# A nanobody against the RusA resolvase of Pseudoalteromonas

The surface covered by the starting nanobody was mostly one face of a helix, where exposed aromatic and aliphatic side chains lay among charged ones. It extended into the loop after that helix and toward the C-terminal end of the chain. The target was the crossover junction endodeoxyribonuclease RusA from Pseudoalteromonas. All structures and binding effects described here were computed, not measured, and may be mistaken.

Target sequence: MINLTLPYPPTVNHYWKSTVKRVAGNKGRVITRVSDEGKAFAEQVFWLVREQKAHKKLKADLKLVIHIYVPDRRRRDIDNLSKSLFDAMQKAGVYEDDTQIKDYRMIHSGIVKGGKVTLSIEEI

Starting nanobody: QVQLVETGGGLVQAGGSLRLSCAASGNISGIALMGWFRQAPGKQRELVAAIDSSGDADYADSVKGRFTISRDNTKGSVYLQMNSLKPEDTAVYYCAALVKITDPIYKTYWGRGTQVTVSS

Predicted starting complex, target first:
Amino acid sequence: MINLTLPYPPTVNHYWKSTVKRVAGNKGRVITRVSDEGKAFAEQVFWLVREQKAHKKLKADLKLVIHIYVPDRRRRDIDNLSKSLFDAMQKAGVYEDDTQIKDYRMIHSGIVKGGKVTLSIEEI
Amino acid sequence: QVQLVETGGGLVQAGGSLRLSCAASGNISGIALMGWFRQAPGKQRELVAAIDSSGDADYADSVKGRFTISRDNTKGSVYLQMNSLKPEDTAVYYCAALVKITDPIYKTYWGRGTQVTVSS
Repeated sequence: MINLTLPYPPTVNHYWKSTVKRVAGNKGRVITRVSDEGKAFAEQVFWLVREQKAHKKLKADLKLVIHIYVPDRRRRDIDNLSKSLFDAMQKAGVYEDDTQIKDYRMIHSGIVKGGKVTLSIEEI
Repeated sequence: QVQLVETGGGLVQAGGSLRLSCAASGNISGIALMGWFRQAPGKQRELVAAIDSSGDADYADSVKGRFTISRDNTKGSVYLQMNSLKPEDTAVYYCAALVKITDPIYKTYWGRGTQVTVSS
């Protein structure tokens, strides 16, 4: 079992950025890439995963329990954080591929200045 | 507050070696990890190597076996020995320190960078 404490993730729409690139003729093509905010978050996750000794490159199927601590009292959806968090953890080398996550829970767990998430990661 | 100063960059031929040094000053007791990042023109900044206070090191795949990171906790210094250098190693190299501010908040401090240029 791996336990992690990480910063509050950007929402999926803030982590990923879509742009239109011209291709042959007049057609546009949508290209999706990680935004500057997403890159900053992924970099911090990379550091913290190593600081917390969670760089395990797990290969098994995974079950996650995720406690979300929001940064303030504003209304916030927590269901749009998972893709950013999972992609950043994959890039940091917690597991090889986020498709290994077969079961996860996201639990609103309170308010902490600056926000955070805590995770337990269990091989199934 | 932590200030980081890099030294040891320069021009070297492919196959050569360089040793980068980084000195930390200020409140260095809170430094959890130190490391080196690099950024080539038009590319994203990427981790090269990181080392914790116990001396456990981690390396990017592209440098593993060629680069060695080491750390002096009492001086707050970190070093990068770069061997078998390749033109693709050409970049600005940044020293970085991860500092615990207050649980759960961390901050990364960056040096100004030192240029490493590897000619073919």

Numbering is sequential along each chain and follows no antibody scheme. At the start, nanobody residues L33, F37, A96 and L98 gathered around the target's W47, while the nanobody's L47 rested on the target's F46. The CDR2 aspartates D52 and D56 paired with the target's K53, and D58 with its R50. In CDR3, P104 lay against the target's K116, and Y106 reached its Q44, L48 and E51.

A script chose the mutations, all in the nanobody. Each variant was built on and compared with the working design, meaning the best one up to that point.

## 1. A57->G

A57 sat between two of the CDR2 aspartates and had no stable contact with the target. With glycine there, the model judged binding about as likely as before, and the starting sequence remained the working design. G57 made no contact either. Removing a methyl group and giving the backbone more freedom apparently mattered little here.

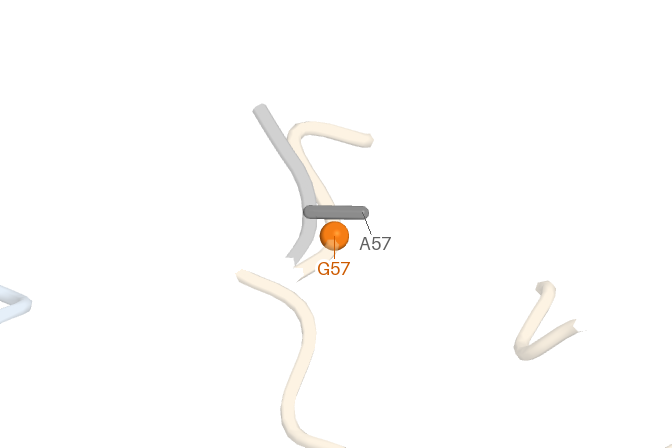
A57->G, with no target residue near enough to draw; close-ups show the old side chain in gray, the new one in orange and target residues in blue. Each close-up shows one of several predicted models, with close polar atoms joined by dashes; the text follows the consensus of the predictions, so the two can differ.

## 2. L33->M, G55->L, I101->L and P104->N

In CDR1, L33 lay against the target's W47, R50 and E51, and in CDR3, P104 rested on its K116. Neither G55 in CDR2 nor I101 in CDR3 had a lasting contact.

This variant was more likely to bind, by the model, and became the working design with all four mutations. M33 kept W47 and E51 but let go of R50, while L55 and L101 stayed off the target. N104 still touched K116 and added a hydrogen bond to the backbone of the target's K113, and the neighboring I105 settled against its G114. Asparagine can donate a hydrogen bond where proline cannot, so a better hold on this loop is a plausible explanation, although no mutation was tested separately.

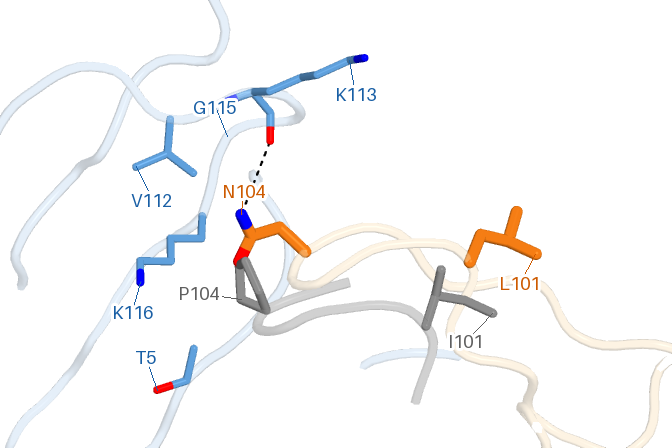
P104->N and I101->L, shown with target residues T5, V112, K113, G115 and K116.

## 3. D58->P

D58 of CDR2 formed a salt bridge with the target's R50. Proline made binding less likely in the model and was not kept. P58 had no steady partner, and farther away N104 lost its hydrogen bond to the target's K113 while framework W110 came off its E43. Losing the charge opposite R50 was probably part of the cost, though proline's constraint on the backbone may also have shifted the fit.

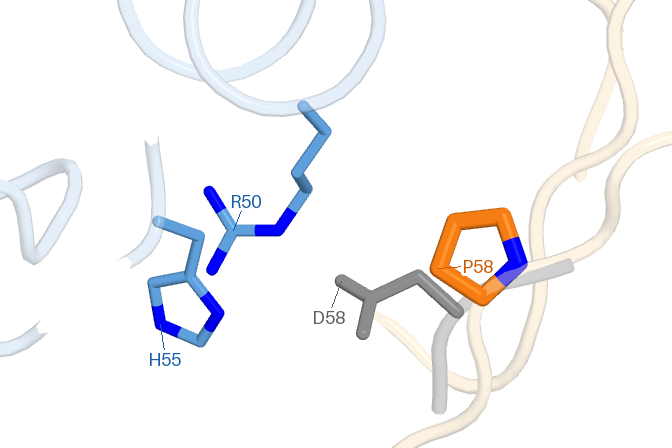
D58->P, shown with target residues R50 and H55.

## 4. I105->L

I105 in CDR3 leaned on the target's G114. Exchanging it for leucine left the predicted likelihood of binding essentially unchanged, so isoleucine stayed. L105 did not maintain the contact, which suggests that this bit of packing contributed little.

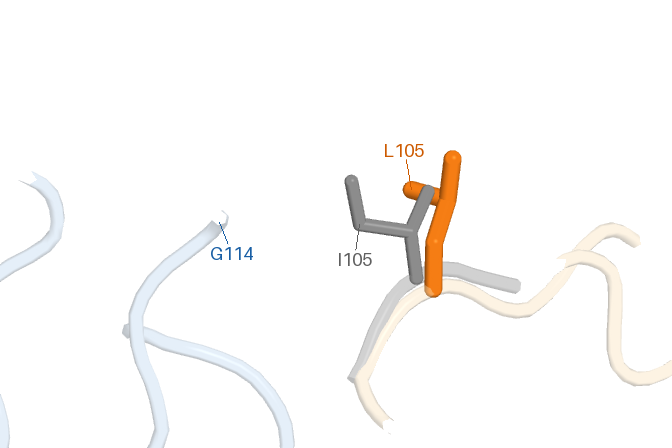
I105->L, shown with target residue G114.

## 5. M34->Y

M34 in CDR1 only grazed the target's W47. The tyrosine variant was about as likely to bind, by the model, and was not carried forward. Y34 was just as marginal a neighbor of W47, and L98 lost a contact it had with the target's L48. This side chain usually points into the core of a nanobody, which may be why the ring added nothing at the interface.

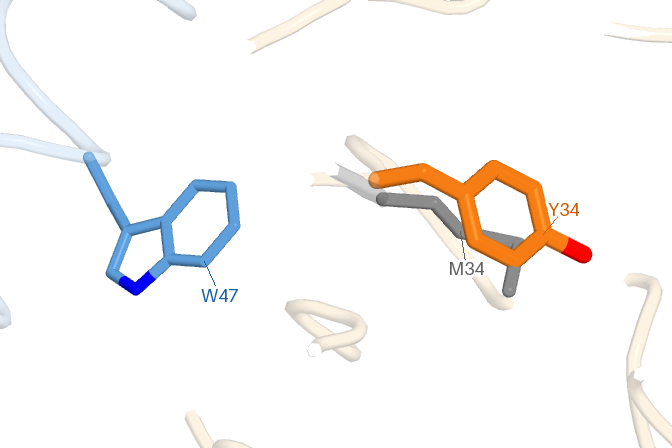
M34->Y, shown with target residue W47.

## 6. A50->L, D56->I, L98->E and N104->K

In CDR2, A50 brushed the target's W47 and D56 paired with its K53. In CDR3, L98 lay on the target's W47 and L48, and N104 engaged the K113 backbone and K116.

The model found this combination far less likely to bind, and it was dropped. No reliable binding position emerged, so there were no new contacts to read. The mutations removed a salt-bridge partner, put a carboxylate against hydrophobic side chains, added bulk near W47 and set a lysine beside the target's lysines. Any of these could have contributed.

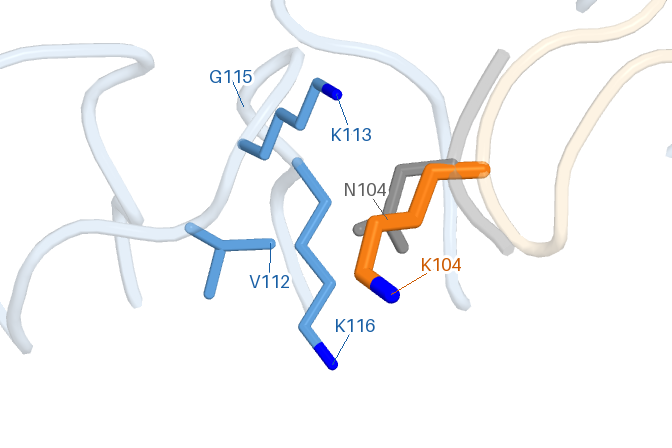
N104->K, shown with target residues V112, K113, G115 and K116.

## 7. I105->Q

Here I105, which rested on the target's G114, was replaced with a polar side chain. Binding came out neither more nor less likely in the model, and the working design stood. Q105 made only glancing contact with G114. With both leucine and glutamine tolerated, this position did not seem to need a particular shape or a hydrophobic group.

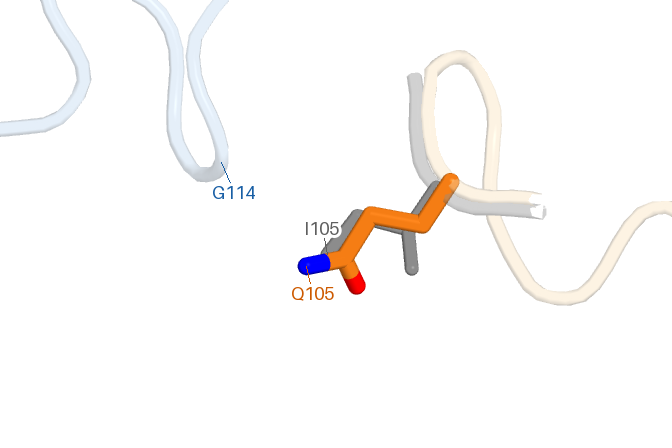
I105->Q, shown with target residue G114.

## 8. G35->L, D52->N, D56->E and D58->T

G35 of CDR1 lay just within reach of the target's W47. D52 and D56 formed salt bridges with the target's K53, and D58 with its R50.

Binding became much less likely, by the model, and none of these mutations was retained. The nanobody could not be placed with confidence. Only E56 preserved a negative charge opposite the basic patch, and leucine added bulk beside W47. Weaker charge pairing and crowding were both possible causes, and this variant could not distinguish them.

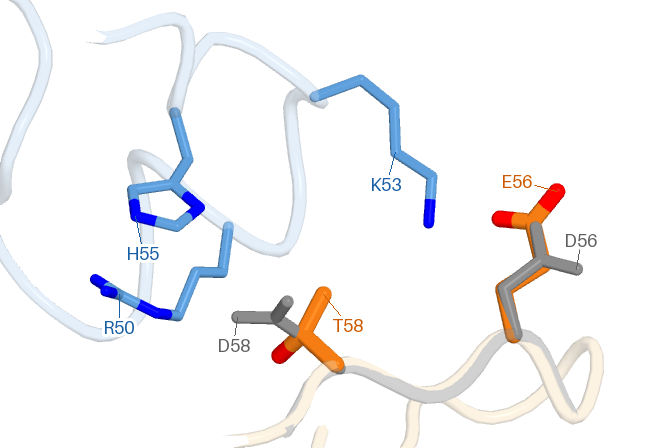
D58->T and D56->E, with the variant laid onto the working design's pose beside target residues R50, K53 and H55.

## 9. A32->P, G35->R, I105->E and Y106->E

In CDR1, A32 lightly touched the target's E51, and G35 its W47. In CDR3, I105 sat on the target's G114, while Y106 lay against its L48 and made a backbone hydrogen bond to its Q44.

By the model, the chance of binding fell sharply, and the variant was set aside. No convincing complex was predicted. A long, charged arginine beside W47 and a glutamate in place of the ring on L48 both looked poorly matched to hydrophobic surface, but their effects could not be separated from those of the other mutations.

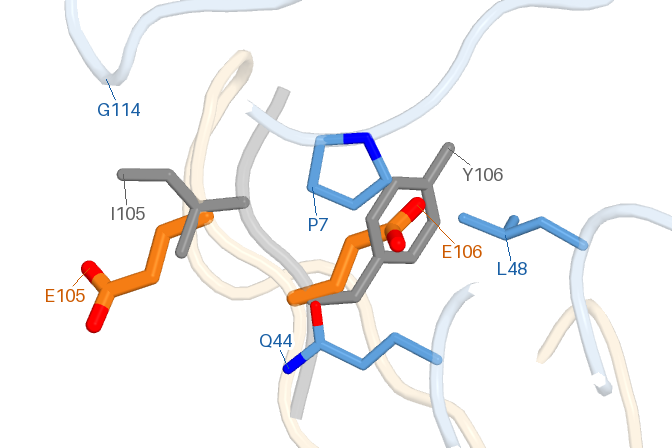
Y106->E and I105->E, with the variant laid onto the working design's pose beside target residues P7, Q44, L48 and G114.

## 10. G35->S, D52->P, L98->E and Y106->Q

G35 skimmed the target's W47, and D52 paired with its K53. L98 covered the target's W47 and L48, with Y106 also on L48 and bonded through the backbone to Q44.

This set was far less likely to bind in the model, leaving the working design as it was. The binding position was again unresolved. Making both 98 and 106 polar plausibly took away the hydrophobic cover of the helix, while proline at 52 removed a charge and constrained CDR2. Whether the small serine at 35 would be tolerated alone remained unknown.

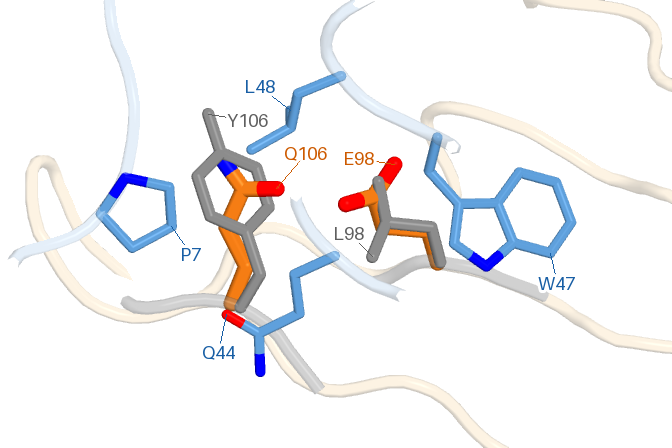
Y106->Q and L98->E, with the variant laid onto the working design's pose beside target residues P7, Q44, W47 and L48.

## 11. A32->Y

A32 in CDR1 scarcely reached the target's E51. The model rated the tyrosine variant about equally likely to bind, and it was not adopted. Y32 nevertheless packed against the target's L48 and E51. In addition, D58 gained a hydrogen bond to the target's H55, and Y106 gained packing on its P7 and Q44. The contacts do not explain why this larger interface brought no benefit.

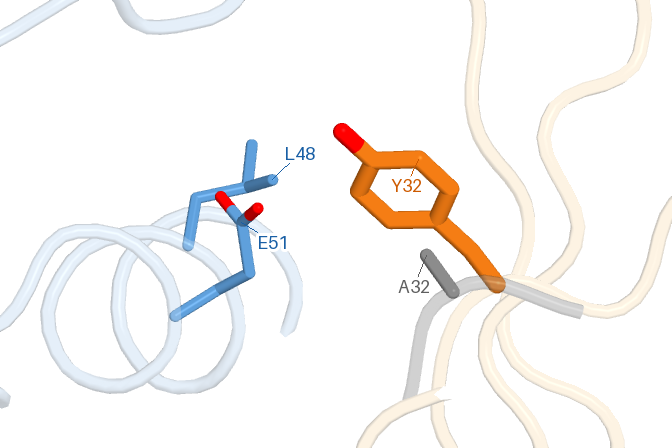
A32->Y, shown with target residues L48 and E51.

## 12. A96->W

A96, at the base of CDR3, sat directly against the target's W47. Tryptophan made the nanobody much less likely to bind, by the model, and alanine was retained. There was no dependable pose for the variant. The small alanine probably left room for the target's indole, and a second indole would have competed for that space.

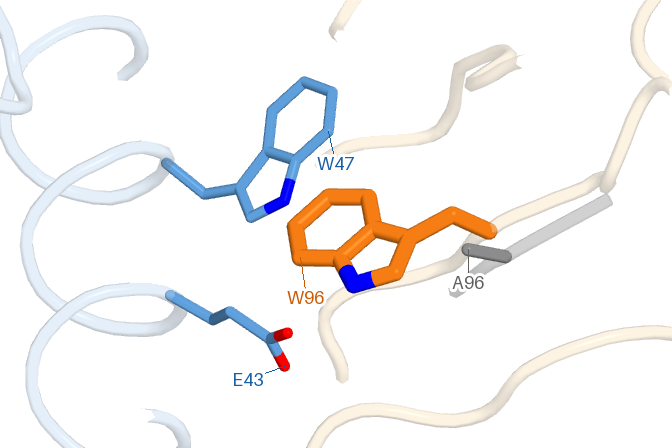
A96->W, shown with target residues E43 and W47.

## 13. D103->P

D103 in CDR3 had no persistent contact with the target. With proline, binding was far more likely in the model, and this variant became the working design.

P103 itself only brushed the target's K113. Y106 gained packing on the target's P7 and Q44, and W110 left its E43. The same Y106 contacts had appeared with A32->Y to no advantage, so contacts alone do not account for the gain. Proline may have stiffened CDR3 in a shape suited to the target, or removing the aspartate may itself have helped.

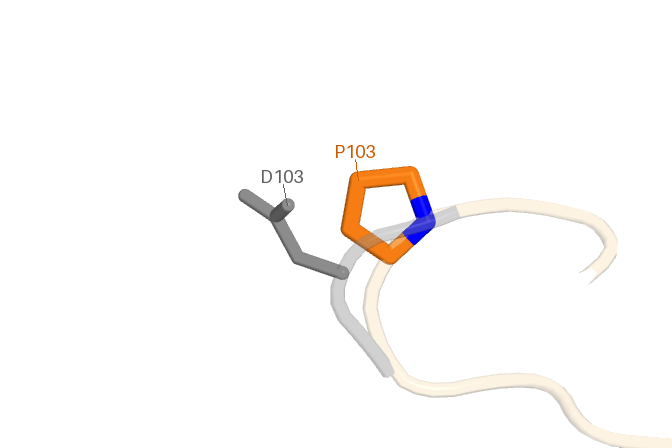
D103->P, with no target residue near enough to draw.

## 14. Y106->N

Y106 of CDR3 now spanned the target's P7, Q44 and L48, with a backbone hydrogen bond to Q44. The model put the asparagine variant at a much lower likelihood of binding, and tyrosine stayed.

N106 retained only L48. Nearby, N104 moved from the target's K113 and K116 onto V112, and I105 lost G114. New salt bridges, from the nanobody's R45 to the target's E43 and from K100 to E51, did not compensate. The broad ring seems to have both covered this surface and positioned the adjoining loop, consistent with the poor results of the combinations containing E106 or Q106.

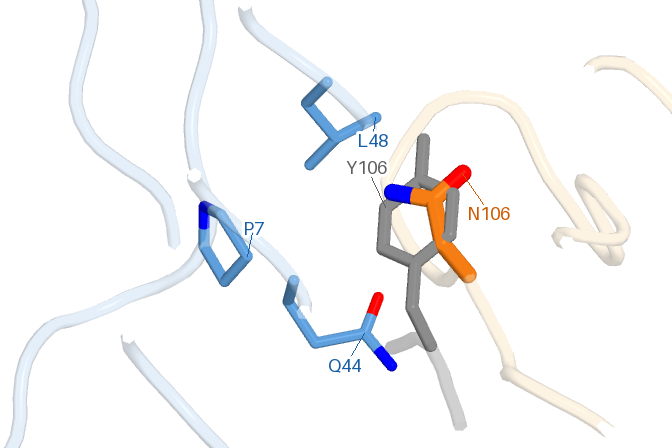
Y106->N, shown with target residues P7, Q44 and L48.

## 15. A32->N

A32 in CDR1 still made only slight contact with the target's E51. Asparagine raised the likelihood of binding, by the model, and was carried into the working design. N32 formed a hydrogen bond to E51. A short amide is a good partner for an exposed carboxylate, and this specific pairing may have offered what the packing of tyrosine had not, though tyrosine was tried before P103 was present.

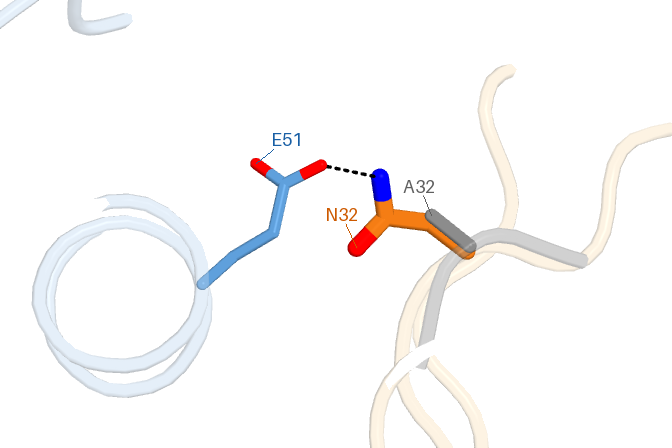
A32->N, shown with target residue E51.

## 16. G35->L

G35 of CDR1, on the fringe of the target's W47, was now mutated alone. The leucine variant was far less likely to bind in the model and was discarded. It gave no trustworthy pose. Glycine's lack of a side chain probably left space that W47 needed. Crowding here could also have been enough to undermine the earlier combinations containing L35 or R35, so those say little about their other mutations.

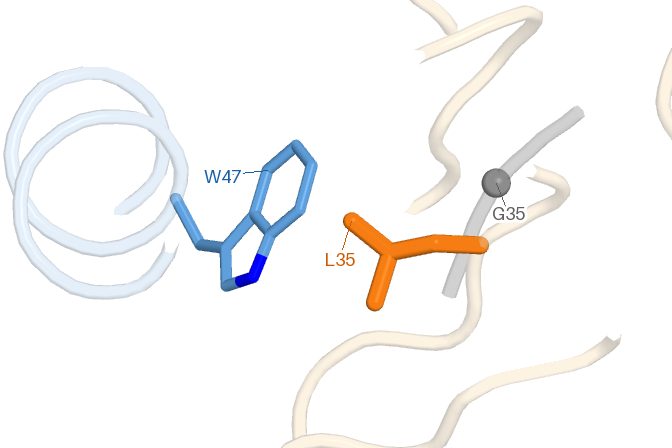
G35->L, shown with target residue W47.

## 17. M33->N, D58->Q, P103->Y and N104->F

M33 lay on the target's W47 and E51, and D58 paired with its R50. P103 grazed the target's K113 and G114, while N104 bonded to the K113 backbone and touched G114 and K116.

Together these mutations made binding much less likely, by the model, and none was kept. N33 held only W47. Q58 traded the salt bridge for packing on R50 and a hydrogen bond to its backbone. Y103 lay against K113, and F104 against the target's T5, V112 and K116, without the hydrogen bond to K113. The added aromatic packing apparently could not offset the loss of the charge pair, that hydrogen bond and the proline, though the share of each is unknown.

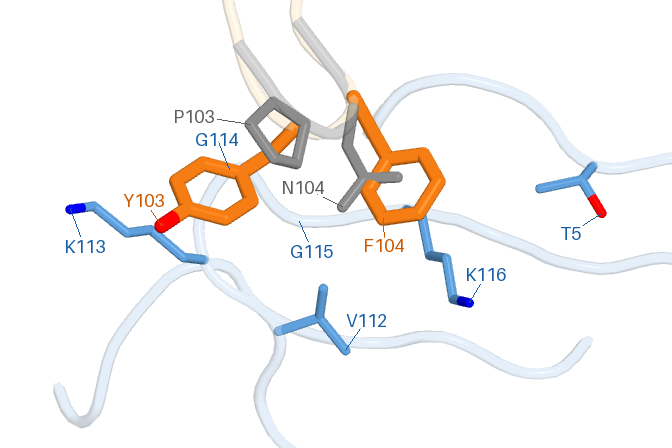
N104->F and P103->Y, shown with target residues T5, V112, K113, G114, G115 and K116.

## The final design

The best design overall was variant 15, carrying A32->N, L33->M, G55->L, I101->L, D103->P and P104->N. By the model, it was far more likely to bind than the starting nanobody, and its interface was predicted with confidence.

Final nanobody: QVQLVETGGGLVQAGGSLRLSCAASGNISGINMMGWFRQAPGKQRELVAAIDSSLDADYADSVKGRFTISRDNTKGSVYLQMNSLKPEDTAVYYCAALVKLTPNIYKTYWGRGTQVTVSS

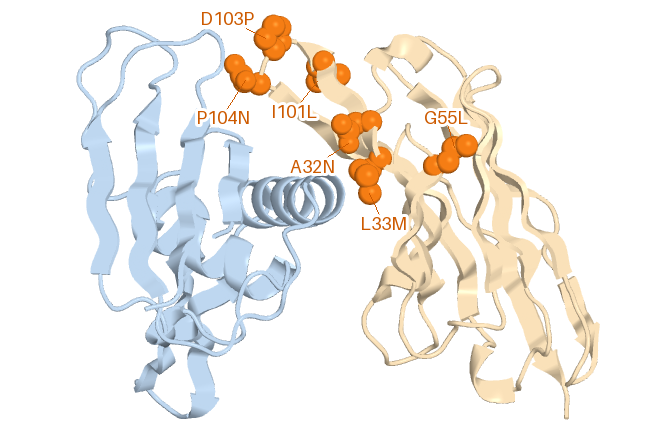
The whole final complex, with the target in pale blue, the nanobody in pale orange and side chains that differ from the start as orange spheres.

## What this target wants from a binder

The predictions favor a roomy, largely hydrophobic cradle for the target's W47. In the final design it was lined by the nanobody's M33, F37, A96, L98 and T108, the last also hydrogen bonding to W47, while F37 and L47 covered the target's F46. Small residues are favored at nanobody positions 35 and 96. Position 106 appears to need a broad side chain such as tyrosine to span the target's P7, Q44 and L48.

Around this center, the predictions favor matched polar groups: an amide at 32 for the target's E51, and acidic residues at 52, 56 and 58 for its K53 and R50. Of those acids, only D58 was tested alone. In CDR3, proline at 103 gave the largest predicted gain with little direct contact, and asparagine at 104 suited the target's K113 backbone, although it arrived with other mutations. Nanobody positions 34, 57 and 105 tolerated the single substitutions tried.

The predictions argue against bulk at 35 or 96, a small polar residue at 106, proline at 58 and, less certainly, a charge at 98. They also caution against adding contacts for their own sake, since room for W47 and well-placed polar partners seemed to matter more.